Nanobody design against a DUF6922 domain-containing protein

A tryptophan at the start of a helix was the most distinctive residue of this site, on a DUF6922 domain-containing protein from unclassified Syntrophaceae. Acidic residues flanked it, and a second helix nearby carried a phenylalanine and several aliphatic side chains. The binder was a 126-residue nanobody. All structures and binding effects described here came from computation, not measurement.

Target sequence: METEMPAKASTRKESIPARLRPFFWDVEFRRLKLDRDRDLIIRRLLDRGDWEAVQWLRTRFSDRDLKNWLVDRRGAGLSPPKLRFWELVLGLPEQDVNDWLRSKTRQVWDQRAFR

Starting nanobody: QVQLVESGGGLVQAGDSLRLSCAASGRTSSAKLSGWFRQALGKEREFVAVILSDGVPLYYTDSVKGRFTISRDNAKNTVYLQMNSLKPEDTAVYYCARYVKVPRLNIDKEESYNYWGQGTQVTVSS

Here is the predicted structure of the unmutated complex.
């Protein structure tokens, strides 16, 4: 009787570098998987990662992937300064980002995020 | 046309502080990002720090985090780099740069910046 499927072997390509643990304080870091937890990892590192964390992220996802990810979510989860930064880096349409930052729903959440 | 002029470099001892300035000469630039790079003898120019045009510091290279602070004086159109707890490894020519417009910006790559200053030497003796 098979009581446990073999754990899928984690490769270095799929593993999250241990130095990134401080950015994931609210989850069990050892259980993070890049393919399953993709949205959390992208959002957290684009918003709160240091430059080395961002460089690692950009080795795993193309700038087109990150642009599409942000556009699909209208920049949700990034602080206003970071969204402006990624607008420049990824070539997001400036007017779209202006519209995202003016949303009433977003403005409420942005105020709470700075408490 | 914008010209950038760095100042404030010099010879200091390890542990000292120094403040670099980067002033736009002539007309106000419409640059969206300003940054500092440095180049040690025999090495390629490396990214140090970047700031948005209206004042939020965005990123620092890991080796200077907690010691260096980038800032901007809007009235003078001047960007600063406050360098505390200097180490001999910080010895380099420091360049300021401004981003106005390029495809596919990489903030840590010199080809992403349109305007550069002449550089100012910082030497930290042990």
């Amino acid at each position: 009787m098979e009581t446990e499927m073999p754990a899928k072997a984690s490769t270095r390509k799929e593993s999250i570098p241990a130095r990134l643990r401080p950015f994931f304080w609210d989850v069990e870091f050892r259980r993070l998987k890049l393919d399953r937890d993709r949205d959390l990892i992208i959002r957290r590192l684009l918003d709160r990662g240091d430059w080395e964390a961002v460089q690692w992220l950009r080795t795993r996802f193309s700038d087109r992937d990150l642009k599409n990810w942000l556009v699909d979510r209208r920049g949700a989860g990034l602080s206003p300064p970071k969204l402006r930064f990624w607008e420049l880096v990824l070539g997001l349409p400036e007017q779209d980002v202006n519209d995202w930052l003016r949303s009433k729903t977003r403005q409420v959440w942005d105020q709470r995020a700075f408490r | 046309q914008v010209q950038l002029v760095e100042s404030g470099g010099g010879l200091v001892q390890a542990g000292d502080s120094l403040r670099l300035s980067c002033a736009a000469s002539g007309r106000t630039s419409s640059a969206k990002l300003s940054g500092w790079f440095r180049q040690a003898l025999g090495k390629e120019r490396e990214f140090v720090a970047v700031i948005l045009s209206d004042g939020v510091p965005l990123y620092y290279t890991d080796s200077v985090k907690g010691r260096f602070t980038i800032s901007r004086d809007n009235a003078k159109n001047t960007v600063y780099l406050q360098m505390n707890s200097l180490k001999p490894e910080d010895t380099a020519v420091y360049y300021c740069a401004r981003y106005v417009k390029v495809p596919r910006l990489n903030i840590d790559k010199e080809e992403s910046y349109n305007y550069w200053g002449q550089g100012t030497q910082v030497t930290v003796s042990s």

Residues were numbered sequentially along each chain, without an antibody numbering scheme. Each trial edited the nanobody and was compared with the reference, the best design up to that point. The first reference was the starting design, which could not be placed reliably on the target.

Trial 1 made Y59R in CDR2, and its predicted effect on affinity was detrimental. The edit traded an aromatic ring for a long, positively charged side chain. Neither version had a dependable pose, so no particular contact could be blamed. The starting design remained the reference.

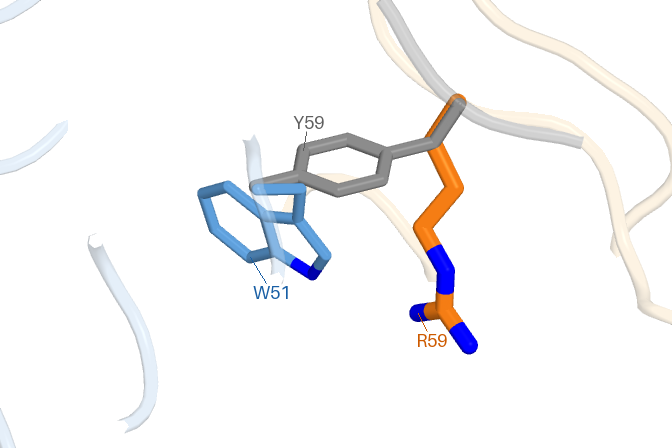
Y59R near target W51, with the old binder laid onto the new pose; in the close-ups the old side chain is gray, the new one orange and target residues blue. These views use one predicted model apiece and draw its polar contacts as dashes; some don't hold up in repeat predictions, and the text doesn't count them.

Binding after trial 2, V56D in CDR2, was predicted to be weaker. A small hydrophobic side chain became an acid, which is costly to bury without a partner. The binder's position stayed uncertain, leaving the cause open, and the edit was dropped.

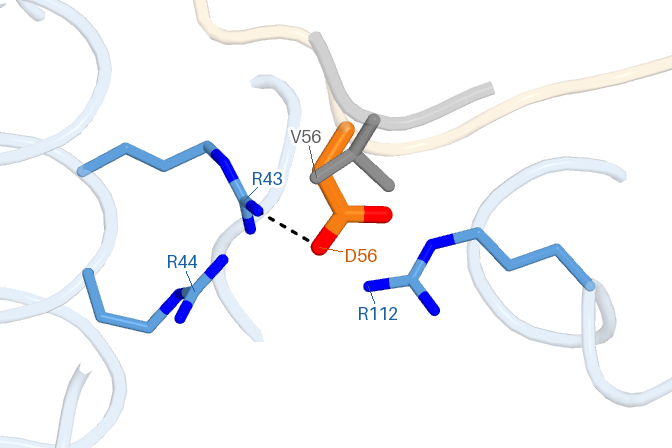
V56D near target R43, R44 and R112, with the old binder laid onto the new pose.

Scoring trial 3, V56M in CDR2 with Y99R in CDR3, suggested poorer binding to the target. Methionine kept position 56 nonpolar but made it longer, while arginine replaced a ring with a charge. No reliable pose emerged, the two effects could not be separated, and neither edit was kept.

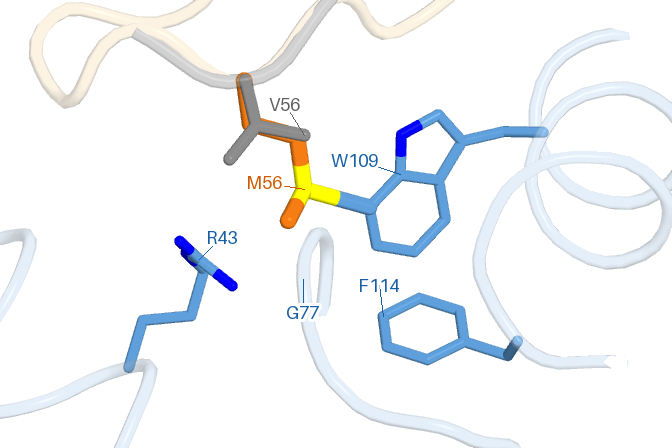
V56M near target R43, G77, W109 and F114, with the old binder laid onto the new pose.

Trial 4 paired S30D in CDR1 with D54N in CDR2, and little effect on affinity was expected. Together they moved a negative charge from one loop to another without changing the net charge. The binder still lacked a settled position, and the reference stood.

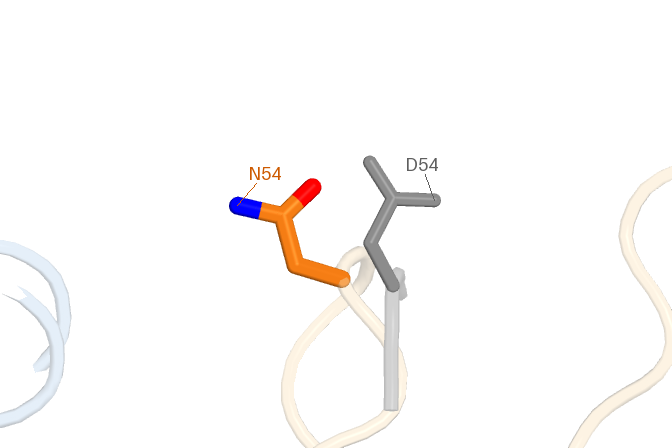
D54N, with no target residue close enough to be drawn.

Binding after trial 5, L52W in CDR2, was computed to be weaker. Tryptophan offered more hydrophobic surface than leucine but also needed much more room. Without a trustworthy pose on either side, contacts could not explain the result. Leucine was retained.

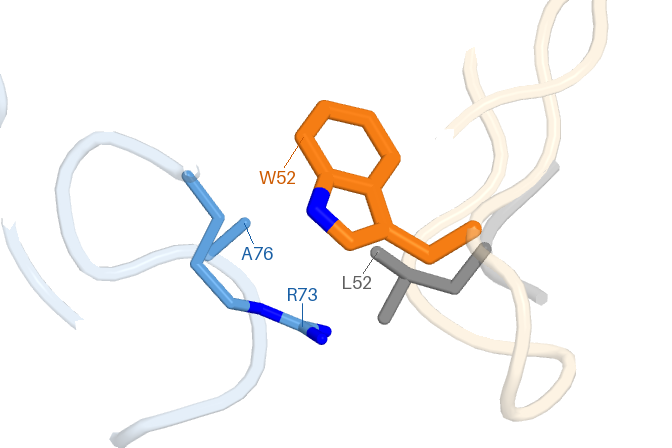
L52W near target R73 and A76, with the old binder laid onto the new pose.

Scoring trial 6, K32V in CDR1 with Y59E in CDR2, pointed to poorer binding. The pair removed a positive charge and replaced the tyrosine with an acid. The pose remained unresolved, so neither edit could be singled out, and both were discarded.

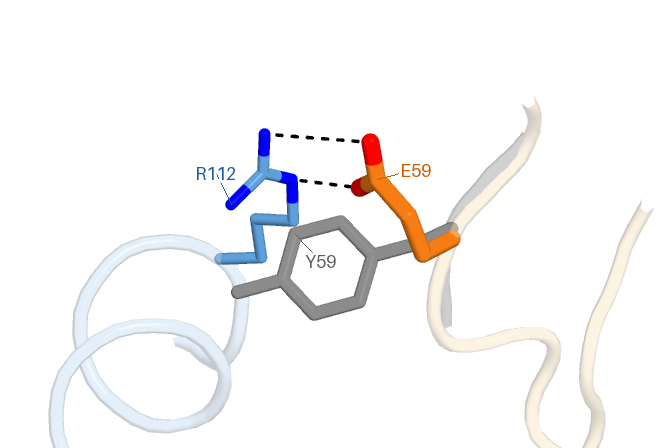
Y59E near target R112, with the old binder laid onto the new pose.

Trial 7 combined Y59K in CDR2 with D108F in CDR3, and the modelled effect on affinity was detrimental. Again there was no dependable pose, and the edits were dropped. Designs with either charge at binder position 59 had now fared worse, hinting that the tyrosine itself was useful, although only the arginine had been tried alone.

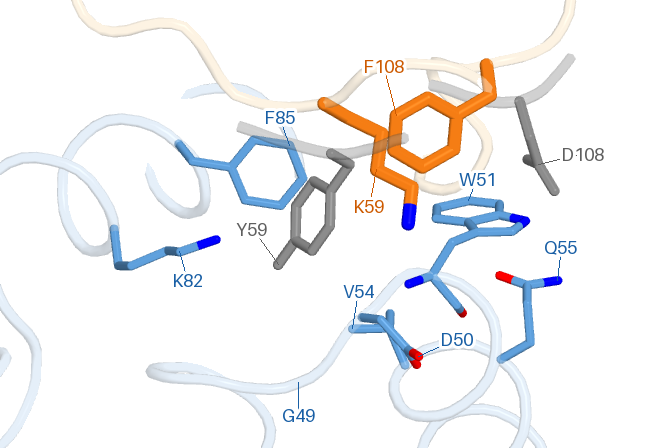
Y59K and D108F with target G49, D50, W51, V54, Q55, K82 and F85.

Binding after trial 8, V102N with R104K in CDR3, was predicted to be far stronger. The binder now took a defined pose, in which its K104 formed a salt bridge with target D63 and its N102 made no consistent contact. Arginine could also have paired with an acid, so the bridge alone was a thin explanation; the pair may instead have changed how the loop sat. Neither edit was isolated, and both entered the new reference.

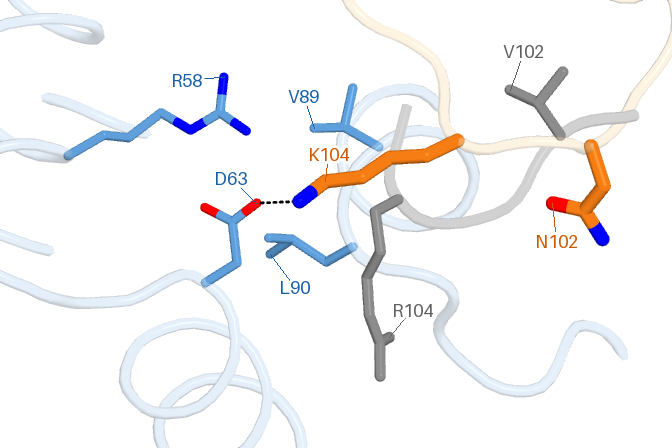
R104K and V102N with target R58, D63, V89 and L90.

Scoring trial 9, S53G in CDR2 with P103K in CDR3, suggested better binding. Neither position touched the target consistently before or after, so contacts did not account for the gain. Adding a glycine and removing a proline both free the backbone, which might have let neighbouring residues settle against the target. Both edits were carried forward.

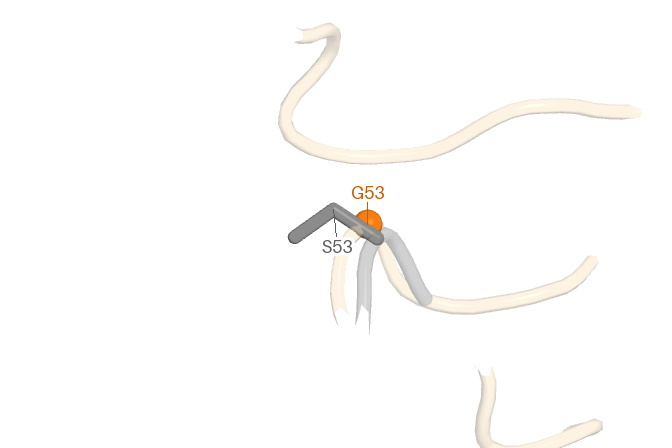
S53G, with no target residue close enough to be drawn.

Trial 10 made D54S in CDR2, and its computed effect on affinity was beneficial. Neither side chain had a stable target contact, so any effect was presumably indirect. Removing the charge was not an established cause, since D54N had brought no gain in trial 4, albeit alongside another edit and without a settled pose. The design with S54 became the reference.

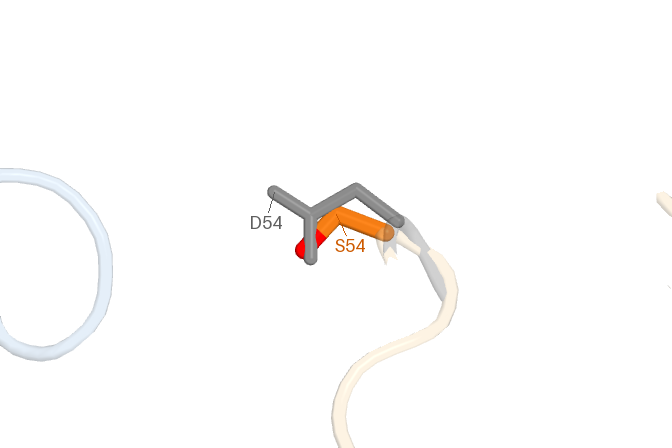
D54S, with no target residue close enough to be drawn.

Binding after trial 11, K104T in CDR3, was predicted to be far weaker. In the current reference, binder K104 no longer held a steady target contact. The threonine lay against target R48 and hydrogen-bonded to its backbone, but the binder had moved to a different pose. The lysine may have helped favor the earlier arrangement indirectly, and it was kept.

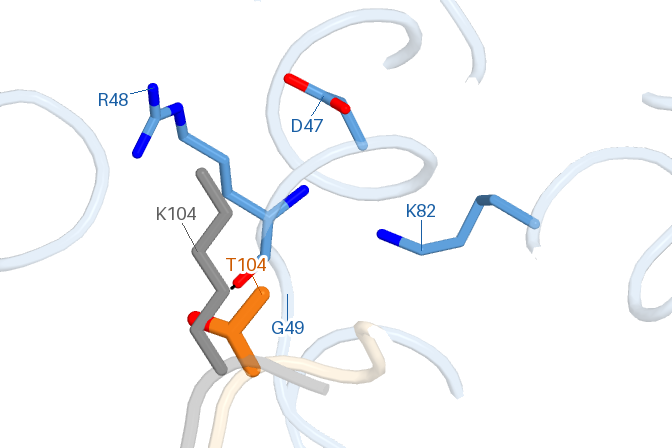
K104T near target D47, R48, G49 and K82, with the old binder laid onto the new pose.

Scoring trial 12, L105F in CDR3, indicated much poorer binding. Binder L105 had rested against target L88 and V89, whereas phenylalanine reached only V89. Binder Y99 picked up contact with L88, but the hydrogen bond from binder D108 to target W51 disappeared. The flat, larger ring probably fitted this aliphatic patch less well and disturbed the rest of the loop. The edit was dropped.

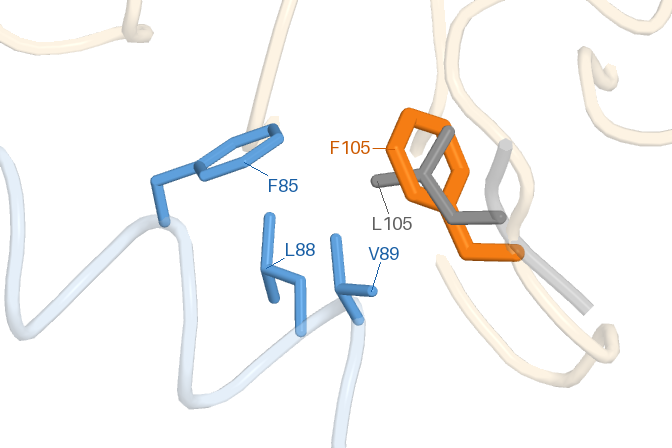
L105F with target F85, L88 and V89.

Trial 13 combined L105D and N106W in CDR3, and the predicted effect on affinity was strongly detrimental. Aspartate gave up the leucine's packing and only grazed target V89. Binder N106 had brushed target W51 and R58, while the tryptophan lay against target V54, R58 and W86. Binder L33 and Y99 also gained contact with target L88, and binder L58 with target P81, but the D108 hydrogen bond to target W51 was lost again. The added packing plausibly failed to offset that loss and an acid beside a hydrophobic patch. Neither edit was kept.

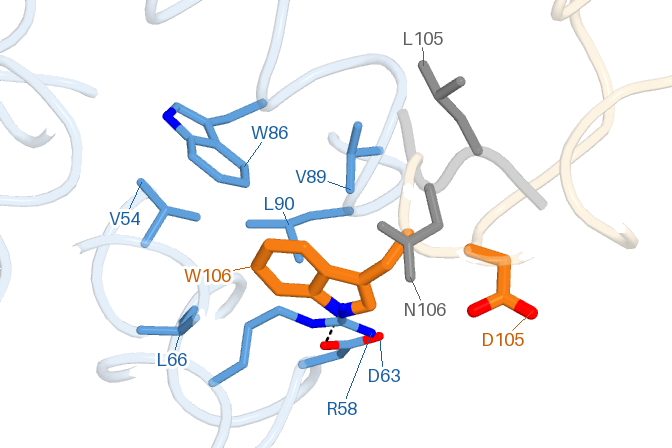
N106W and L105D with target V54, R58, D63, L66, W86, V89 and L90.

Binding after trial 14, D108L in CDR3, was modelled as far weaker. The aspartate had both leaned on target W51 and hydrogen-bonded to it; leucine preserved only the packing. Salt bridges appeared from binder K32 to target E94 and from binder K104 to target D63, and binder Y99 met target L88, yet these did not compensate. This single edit was the clearest sign that W51 needed a polar partner, and D108 stayed.

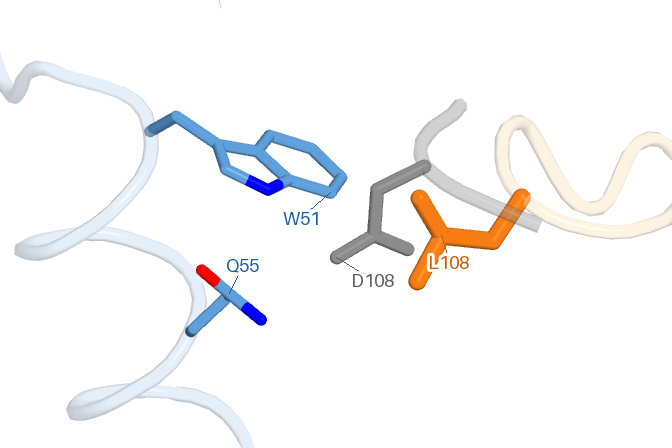
D108L with target W51 and Q55.

Scoring trial 15, L33V in CDR1 with L52F in CDR2, suggested much poorer binding. The shorter residue at binder position 33 left target F85 and only skimmed L88. At position 52, contact moved from target P81 and F85 to F85 and L88. Binder L58 lost target K82 and F85, which binder P57 now met instead. Binder Y99 reached target L88 and binder D62 moved away from the like-charged target D50, but the pair seemed to have upset a close fit around F85. Both leucines were retained.

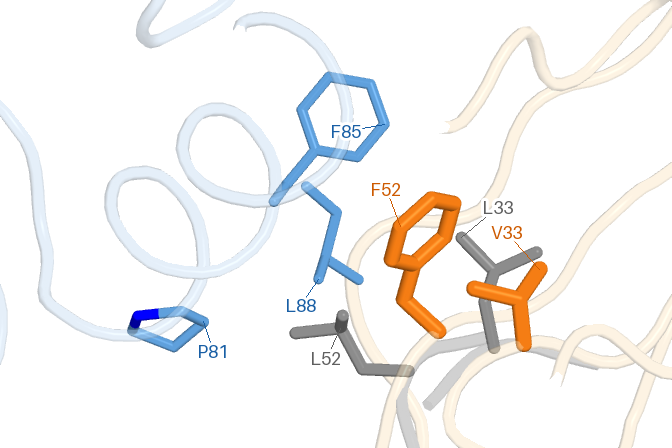
L52F and L33V with target P81, F85 and L88.

Trial 16 paired L58T in CDR2 with L105Q in CDR3, and the expected effect on affinity was strongly detrimental. Threonine lost the leucine's hold on target K82 and F85, and glutamine made only glancing contact with target R58, L88 and V89. Binder L52 also lost target P81, and binder Y59 lost target V54, while binder L33 and P57 gained some packing. Either polar replacement could have loosened the hydrophobic interface, and both were discarded.

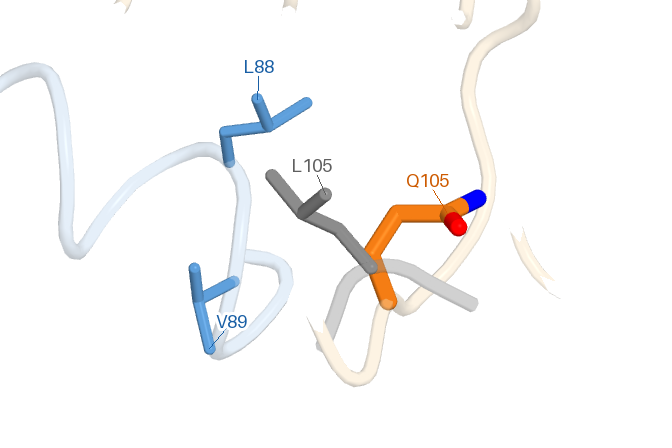
L105Q with target L88 and V89.

Binding after trial 17, Y59V in CDR2 with N106Y in CDR3, was predicted to be far weaker. Binder Y59 had spanned target D50, W51, V54, K82 and F85, whereas binder N106 had been marginal. After the edits, the binder could no longer be placed reliably. Valine was probably too short to bridge the two helices, though the added bulk at position 106 may have contributed. The reference was unchanged.

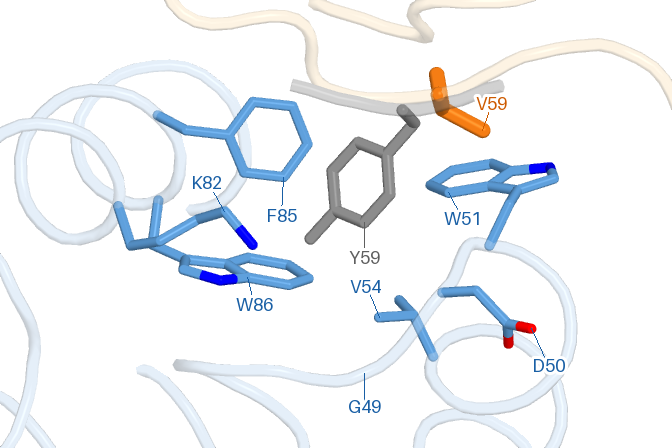
Y59V with target G49, D50, W51, V54, K82, F85 and W86.

Scoring trial 18, Y59W in CDR2 with D108L in CDR3, pointed to much poorer binding. Of the tyrosine's partners, tryptophan retained only target K82, and leucine again touched target W51 without a hydrogen bond. Binder L33 gained target L88, and binder D62 drew away from target D50. The larger ring appeared to fit badly, but D108L alone had already caused a large predicted loss, so the cost of Y59W was uncertain. Neither edit was adopted.

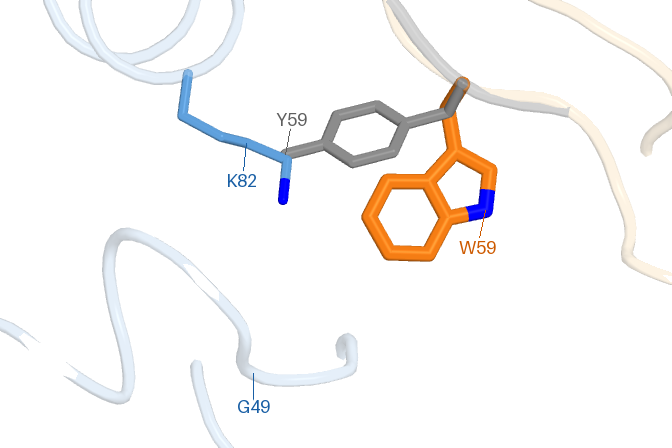
Y59W near target G49 and K82, with the old binder laid onto the new pose.

The best design was the one from trial 10, carrying S53G, D54S, V102N, P103K and R104K. It had a confidently modelled interface and far better predicted binding than the start, although none of its edited residues made a steady target contact.

Final nanobody: QVQLVESGGGLVQAGDSLRLSCAASGRTSSAKLSGWFRQALGKEREFVAVILGSGVPLYYTDSVKGRFTISRDNAKNTVYLQMNSLKPEDTAVYYCARYVKNKKLNIDKEESYNYWGQGTQVTVSS

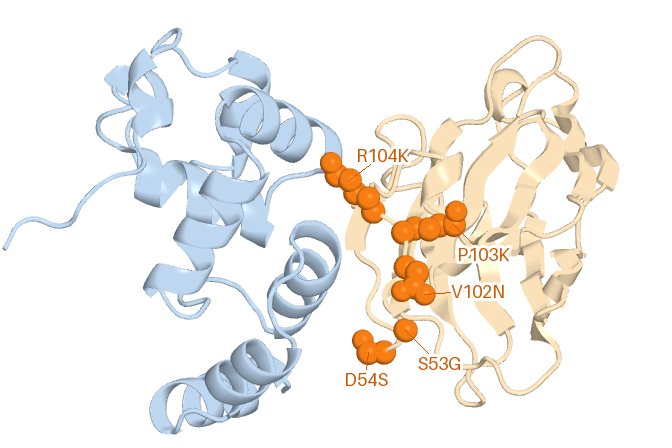
The whole final complex, with the target pale blue, the binder pale orange and side chains that differ from the start as orange spheres.

The predictions favored a largely hydrophobic interface around target W51 and F85, bridged by a tyrosine at binder position 59. Around W51, binder F47 and I107 supplied nonpolar packing, and D108 supplied a hydrogen bond that leucine could not replace. Target F85 was enclosed by binder L33, L52, L58, Y59 and I107, with binder L52 and V56 covering target P81. Target L88 and V89 suited a medium-sized aliphatic residue, leucine at binder position 105, with binder K32 also resting on L88. At the acidic edge, framework K65 formed a salt bridge with target D50. Framework D62 sat near the like-charged target D50 and E52, a possible liability that no trial edited.

The predictions also favored keeping lysine at binder position 104 and the other adopted loop edits, which seemed to act indirectly. They argued against resizing the contact leucines or making them polar, replacing Y59, and removing the hydrogen bond to W51, though the evidence for positions 33, 58 and 59 in this pose came only from paired edits. Extra contacts did not compensate when the existing fit was disturbed.